# Fitting two helices to MobC

A lone tryptophan sits among the mostly aliphatic side chains of a helical site on MobC, a mobilisation protein from Lachnospiraceae. The binder facing this target is a 68-residue miniprotein with two helices. Every structure and binding effect described here is computed, not measured.

Target sequence: MADKTRRLEIRLTPEEFDQISERMEEAGIRNRSAFIRKMAIDGYVIRMDLSDVREVVRLLRINSNNLNQYAKKANETGSIYISDINELQLQHEEIWEVIRGILKRLSEMN

Starting binder: ESRLREFVRKFEEFLEEPSRLLDEAKRVAGQENPGAALARILQRMLPFNEEMERFLEEFIRIVERESQ

Structure prediction before any mutation:
Amino acid sequence: MADKTRRLEIRLTPEEFDQISERMEEAGIRNRSAFIRKMAIDGYVIRMDLSDVREVVRLLRINSNNLNQYAKKANETGSIYISDINELQLQHEEIWEVIRGILKRLSEMN
Amino acid sequence: ESRLREFVRKFEEFLEEPSRLLDEAKRVAGQENPGAALARILQRMLPFNEEMERFLEEFIRIVERESQ
């Protein structure tokens, strides 16, 4: 960590203070300034973006497995069902919908 | 801001070509003796998935690094 040269002061109700203390205890963090910096800088943006991004990665892996399986089936049997191709299209559309959600959130963060 | 523009461009590339390949697969499936052509079309989609996966894994790594 670099030297801290700026000070931030906030006023809290006793209830707000207790809630912050409770969350610090749950996280196992004893340095209140470090906790507040981490939550203010990292907590909101990182959790939302990574959750959606991890979902896209998961869906891509499933789609890739299915692509491999259907390619083997086409080679071995000479064709695949139209319903198999339709399933691949639906999976691609599902991936796109999650991506659109990521793009919307990124545009709102600016 | 330039990160958002790069994201949009990358996602548009991922959307366009795989959709075209799946439409082609439907046309080929109705042809005589389609198996090898179908397999090639489906296999051409795999690099797009791999590229997107790599891109997203790099995005995750960057975001995690910045949060420390």

Each step makes substitutions in the binder and is judged against the best design so far.

## The charged edge and the central stretch

Problem 1. In helix 2, Met45 rests on target Leu67, while Glu57 and Glu64 form salt bridges with target Arg61 and Arg54. Would M45L/E57D/E64D help or hurt the predicted interaction?

Solution. Hurt. Leu45 keeps its contact, but both bridges disappear, probably because aspartate has a shorter reach.

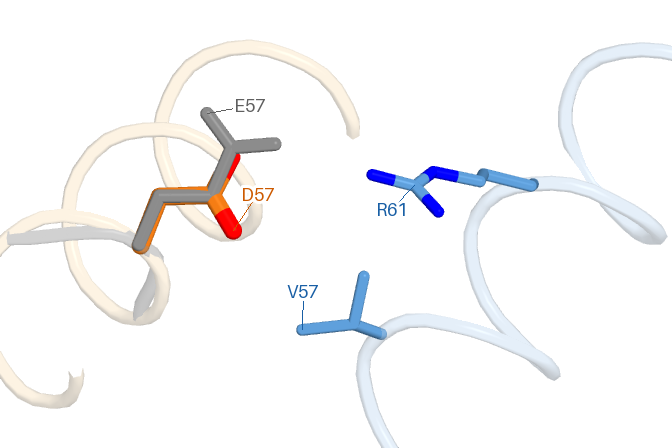
E57D beside target Val57 and Arg61, with the old side chain gray, the new one orange and target residues blue. Throughout, dashed lines are the polar contacts of just the one model drawn; some don't hold up in repeat predictions, and the text doesn't count them.

Problem 2. Lys26 in helix 1 touches target Ile85 and hydrogen-bonds to Asn86 and Gln89. Asn49 in helix 2 touches target Leu60 and hydrogen-bonds to Asn63 and Ser64. Classify K26R/N49A by predicted affinity: enhancing, reducing or neutral?

Solution. Strongly reducing. Arg26 keeps only the Asn86 bond, and binder Asp23 loses its bond to Gln89. Ala49 has no polar group to offer, so lost hydrogen bonds on either helix could be responsible.

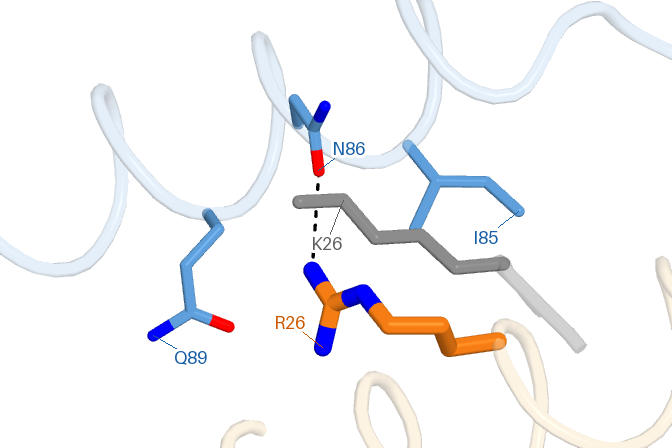
K26R with target Ile85, Asn86 and Gln89.

Problem 3. In helix 2, Leu42 lies against target Leu67, Tyr70 and Ala71, and binder Gln43 also meets Ala71. Is L42R/Q43M expected to enhance or reduce affinity?

Solution. Expected to reduce it greatly. No reliable pose emerges, plausibly because arginine brings charge into a nonpolar patch.

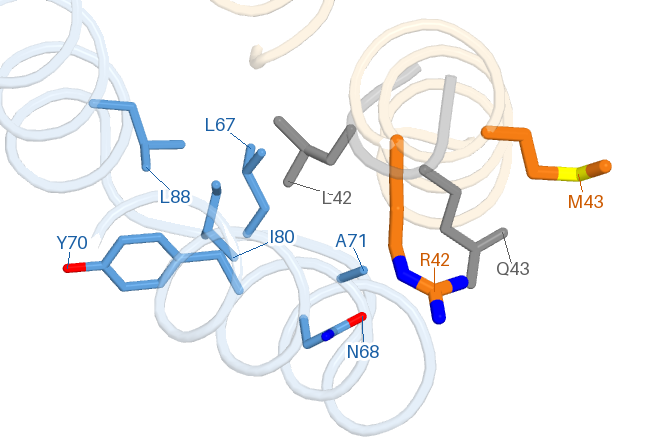
L42R/Q43M laid onto the earlier pose, near target Leu67, Tyr70 and Ala71.

Problem 4. Asp23 in helix 1 hydrogen-bonds to target Gln89, Asn49 to target Asn63 and Ser64, and Glu57 pairs with target Arg61. Would D23W/N49L/E57R help or hurt modelled binding?

Solution. Hurt, badly. Trp23 only grazes Gln89, Leu49 touches target Leu60 and Asn63 without hydrogen bonds, and Arg57 sits close to Arg61. Charge repulsion probably compounds the lost polar contacts.

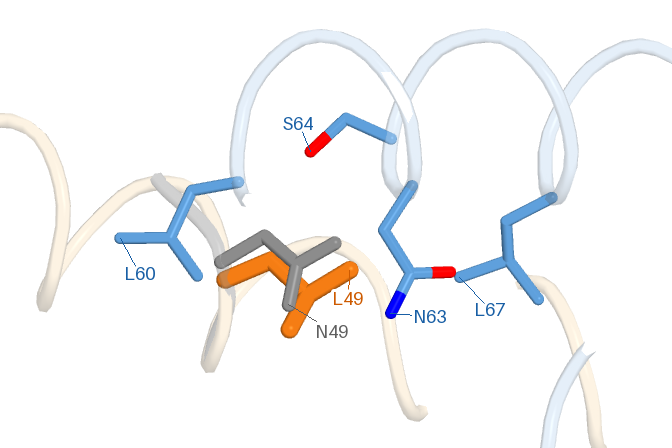
N49L with target Leu60, Asn63, Ser64 and Leu67.

Problem 5. Along helix 2, Ala39 touches target Ala71, Glu53 touches target Val57 and pairs with Arg61, and Val63 meets target Ile46 and Leu50. Classify the predicted effect of A39P/E53F/V63G on affinity.

Solution. Reducing. Pro39 shifts to target Ala74 and Asn75, Phe53 packs without a salt bridge, and Gly63 hardly reaches Leu50. Binder Gly35 also loses its backbone bond to target Gly78, perhaps because proline distorts the helix.

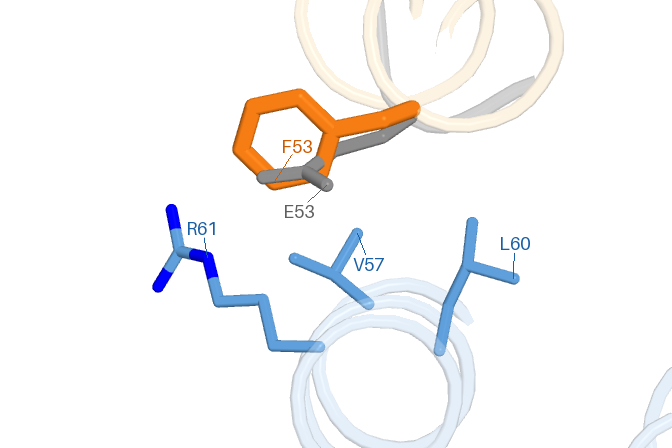
E53F with target Val57, Leu60 and Arg61.

## The rim and the nonpolar face

Problem 6. Ala29 in helix 1 grazes target Ser79, Ile82 and Ile85. In helix 2, Ala36 grazes target Asn75, and Ser67 has no steady partner. Is A29N/A36R/S67Y expected to enhance or reduce affinity?

Solution. Expected to reduce it sharply. The binder cannot be placed with confidence, which these sparse contacts do not explain.

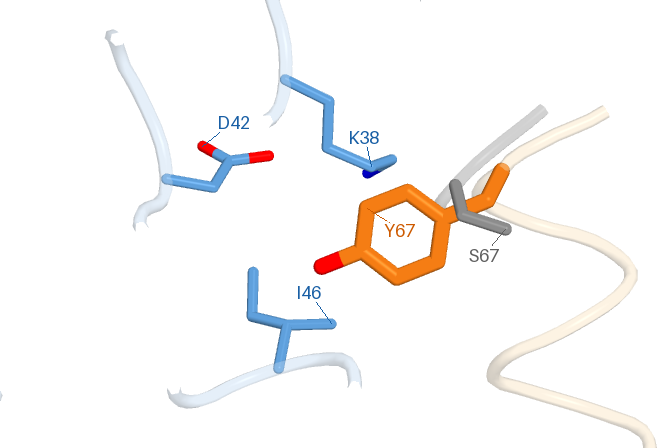
S67Y with target Lys38, Asp42 and Ile46.

Problem 7. Phe14 in helix 1 nestles among target Leu60, His92, Ile95 and Ile99. Asp23 bonds to target Gln89, and Ser67 is free. Would F14Y/D23A/S67N help or hurt predicted binding?

Solution. Neither, really, so the starting design stays. Tyr14 loses only Ile99, Ala23 gives up the hydrogen bond, and Asn67 brushes target Ile46. The conserved ring probably does most of the same work, and the Asp23 bond appears dispensable.

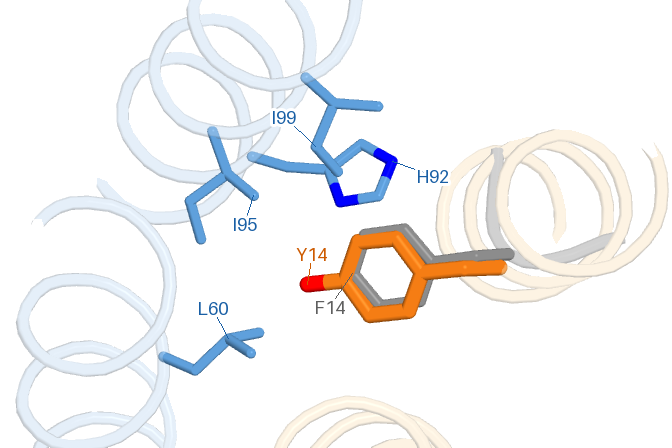
F14Y with target Leu60, His92, Ile95 and Ile99.

Problem 8. Lys26 engages target Ile85, Asn86 and Gln89, while Leu42 covers target Leu67, Tyr70 and Ala71. Classify K26P/L42I by predicted affinity.

Solution. Reducing. Ile42 keeps the same partners, but Pro26 retains only Ile85, and binder Pro18, Asp23 and Gln43 lose contacts. Proline may disturb helix 1 as well as removing hydrogen bonds.

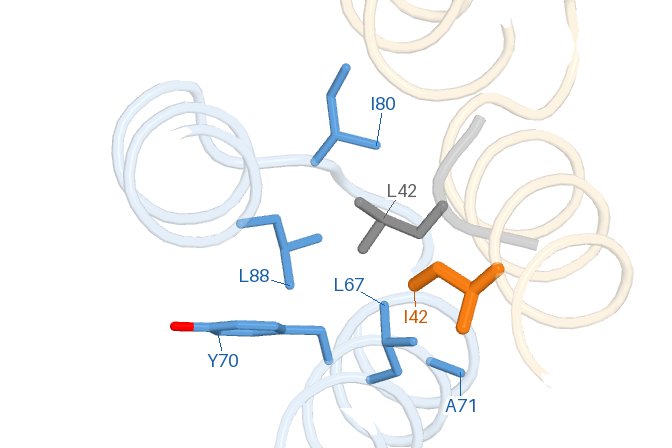
L42I with target Leu67, Tyr70, Ala71, Ile80 and Leu88.

Problem 9. In helix 2, Gln43 touches target Ala71, Glu53 pairs with target Arg61, and Ile60 lies against target Leu50, Val53 and Arg54. Is Q43F/E53L/I60A expected to enhance or reduce affinity?

Solution. Expected to reduce it greatly. Phe43 still meets Ala71, and Leu53 touches target Val57, Leu60 and Arg61. That apparently cannot repay the lost salt bridge and the space left by the small Ala60.

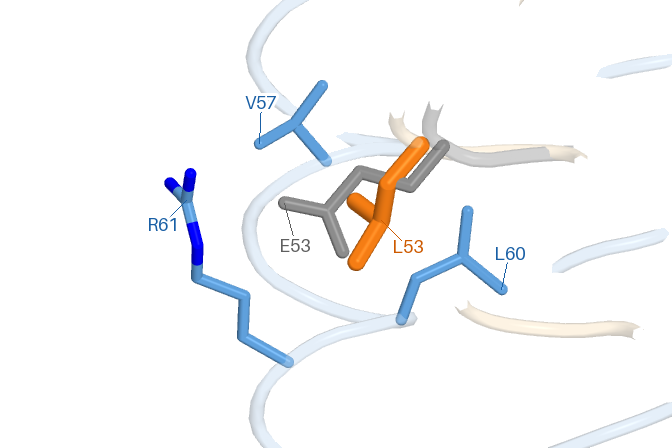
E53L with target Val57, Leu60 and Arg61.

Problem 10. In helix 1, Glu12 has no steady partner and Ala29 skims target Ser79, Ile82 and Ile85. Met52 in helix 2 touches target Leu60. Would E12R/A29Y/M52L help or hurt computed binding?

Solution. Help, and this becomes the best design so far. Tyr29 settles against Ile82 and Ile85, Arg12 stays free and Leu52 keeps Leu60. The ring's added packing is the likeliest cause, though it is not tested alone.

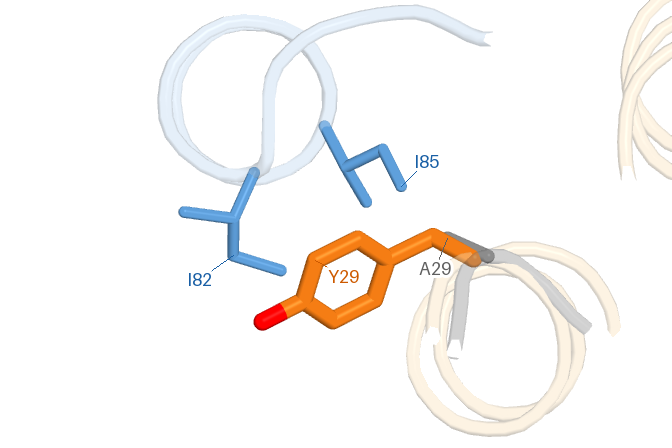
A29Y with target Ile82 and Ile85.

Problem 11. Lys26 touches target Ile85 and bonds to Asn86 and Gln89. Leu42 now meets target Leu88 as well as Leu67, Tyr70 and Ala71. Classify the predicted effect of K26R/L42F on affinity.

Solution. Enhancing, and both substitutions carry forward. Arg26 drops the Gln89 bond, while Phe42 keeps its partners and adds target Ile80. The larger ring probably fills this nonpolar patch better.

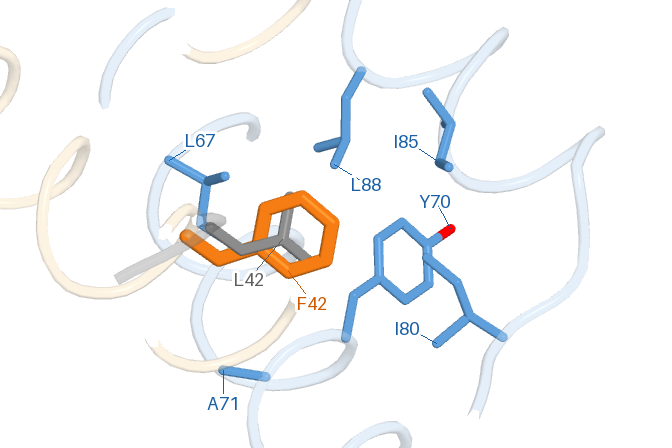
L42F with target Leu67, Tyr70, Ala71, Ile80, Ile85 and Leu88.

## Along the target's C-terminal helix

Problem 12. In helix 1, Leu4 rests on target Leu106 and Ala25 grazes target Ile85. Leu52 touches target Leu60. Is L4V/A25G/L52F expected to enhance or reduce affinity?

Solution. Expected to reduce it sharply. Val4 scarcely reaches Leu106. Phe52 adds target Ile99, but binder Phe14 loses target His92 and Ile95. Crowding by the new ring and a helix loosened by glycine may outweigh contacts gained by binder Val8 and Phe11.

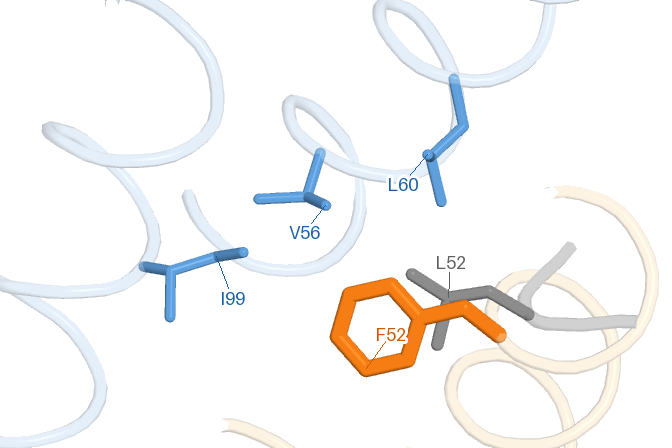
L52F with target Val56, Leu60 and Ile99.

Problem 13. In helix 1, Leu15 leans on target Trp96 and Pro18 skims target His92. Ala36 brushes target Asn75. Would L15H/P18N/A36E help or hurt predicted binding?

Solution. Help, and all three are kept. His15 holds Trp96 and adds a hydrogen bond to His92, while Asn18 and Glu36 remain marginal. A ring that both packs and bonds is a plausible source of the gain.

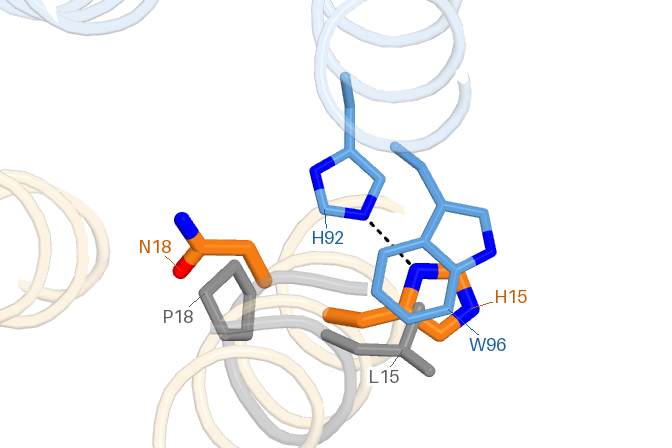
L15H/P18N with target His92 and Trp96.

Problem 14. Phe14 contacts target Leu60, His92, Ile95 and Ile99. Leu22, also in helix 1, meets target Leu88, Gln89 and His92, and Leu52 meets target Leu60. Classify F14M/L22K/L52N by predicted affinity.

Solution. Strongly reducing, with no dependable pose. Removing a ring while adding charged and polar groups probably disrupts the hydrophobic centre of the interface.

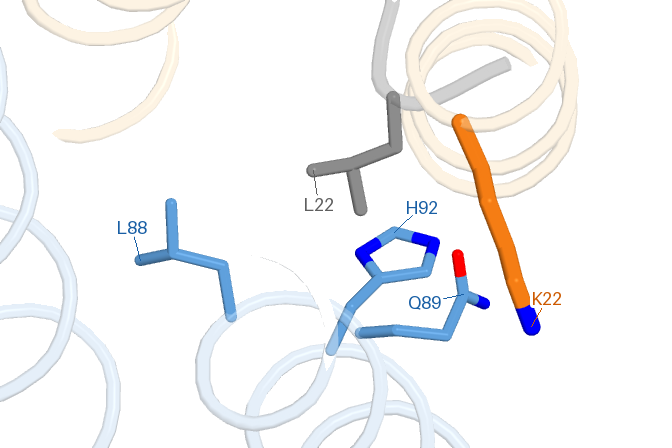
L22K laid onto the earlier pose, near target Leu88, Gln89 and His92.

Problem 15. Ala25 grazes target Ile85, and Asn33 in the binder's loop grazes target Gly78. Phe42 covers target Leu67, Tyr70, Ala71, Ile80 and Leu88. Is A25D/N33L/F42I expected to enhance or reduce affinity?

Solution. Expected to reduce it greatly, and the binder's placement becomes uncertain. A charge beside Ile85 and the loss of the ring are both plausible causes.

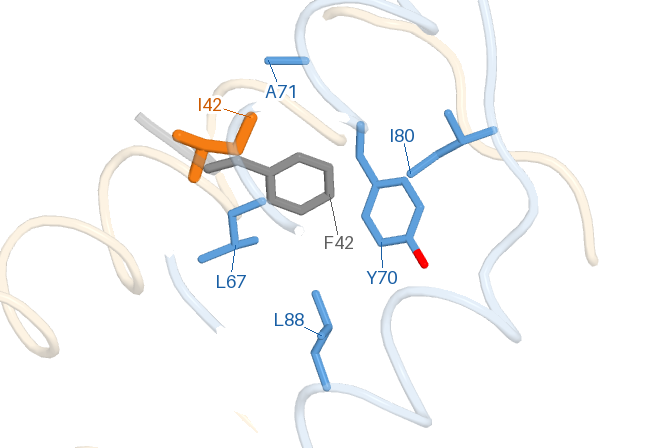
F42I with target Leu67, Tyr70, Ala71, Ile80 and Leu88.

Problem 16. His15 engages target His92 and Trp96, Arg26 engages target Ile85 and Asn86, and Tyr29 covers target Tyr81, Ile82 and Ile85. Would H15L/R26D/Y29A help or hurt modelled binding?

Solution. Hurt, badly. Leu15 touches target Trp96 and Ile99, but neither it nor binder Ser19 bonds to His92. Asp26 and Ala29 hardly reach the target. Lost hydrogen bonds and lost packing probably add up.

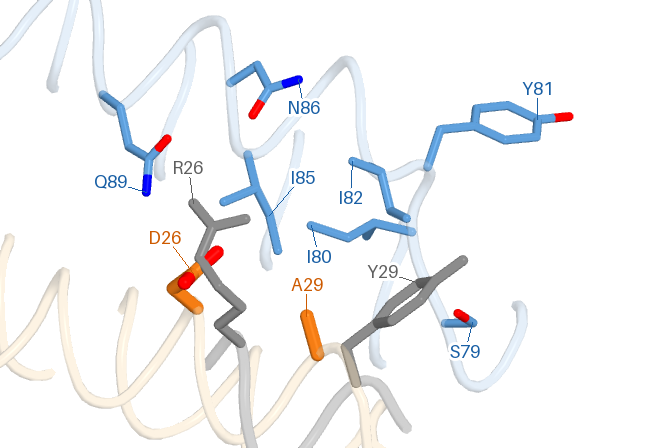
R26D/Y29A with target Tyr81, Ile82, Ile85, Asn86 and Gln89.

## The whole interface

The best design comes from step 13 and carries E12R/L15H/P18N/K26R/A29Y/A36E/L42F/M52L. It is predicted to bind far better than the start, with a confidently modelled interface.

Final binder: ESRLREFVRKFREFHEENSRLLDEARRVYGQENPGEALARIFQRMLPFNEELERFLEEFIRIVERESQ

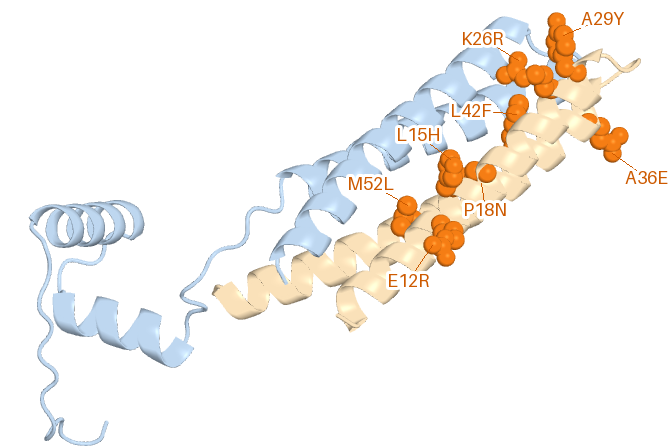
The final complex, with the target pale blue, the binder pale orange and side chains that differ from the start as orange spheres.

The predictions favor a long nonpolar binder face built on Phe11, Phe14, Leu22, Leu46, Leu52, Leu56 and Ile60. They also favor aromatic rings at binder positions 29 and 42, covering target Ile80 through Leu88, and histidine at 15, beside target His92 and Trp96. Because substitutions come in groups, each individual preference is an inference.

The favored polar contacts join binder Asn49 to target Asn63 and Ser64, and binder lysine or arginine at 26 to target Asn86. Glutamates at binder positions 53, 57 and 64 have the reach to pair with target Arg61 and Arg54.

The predictions disfavor charges at binder positions 22, 25 and 42, a positive charge facing target Arg61, new prolines or glycines within the helices, and trimming side chains that already reach their partners.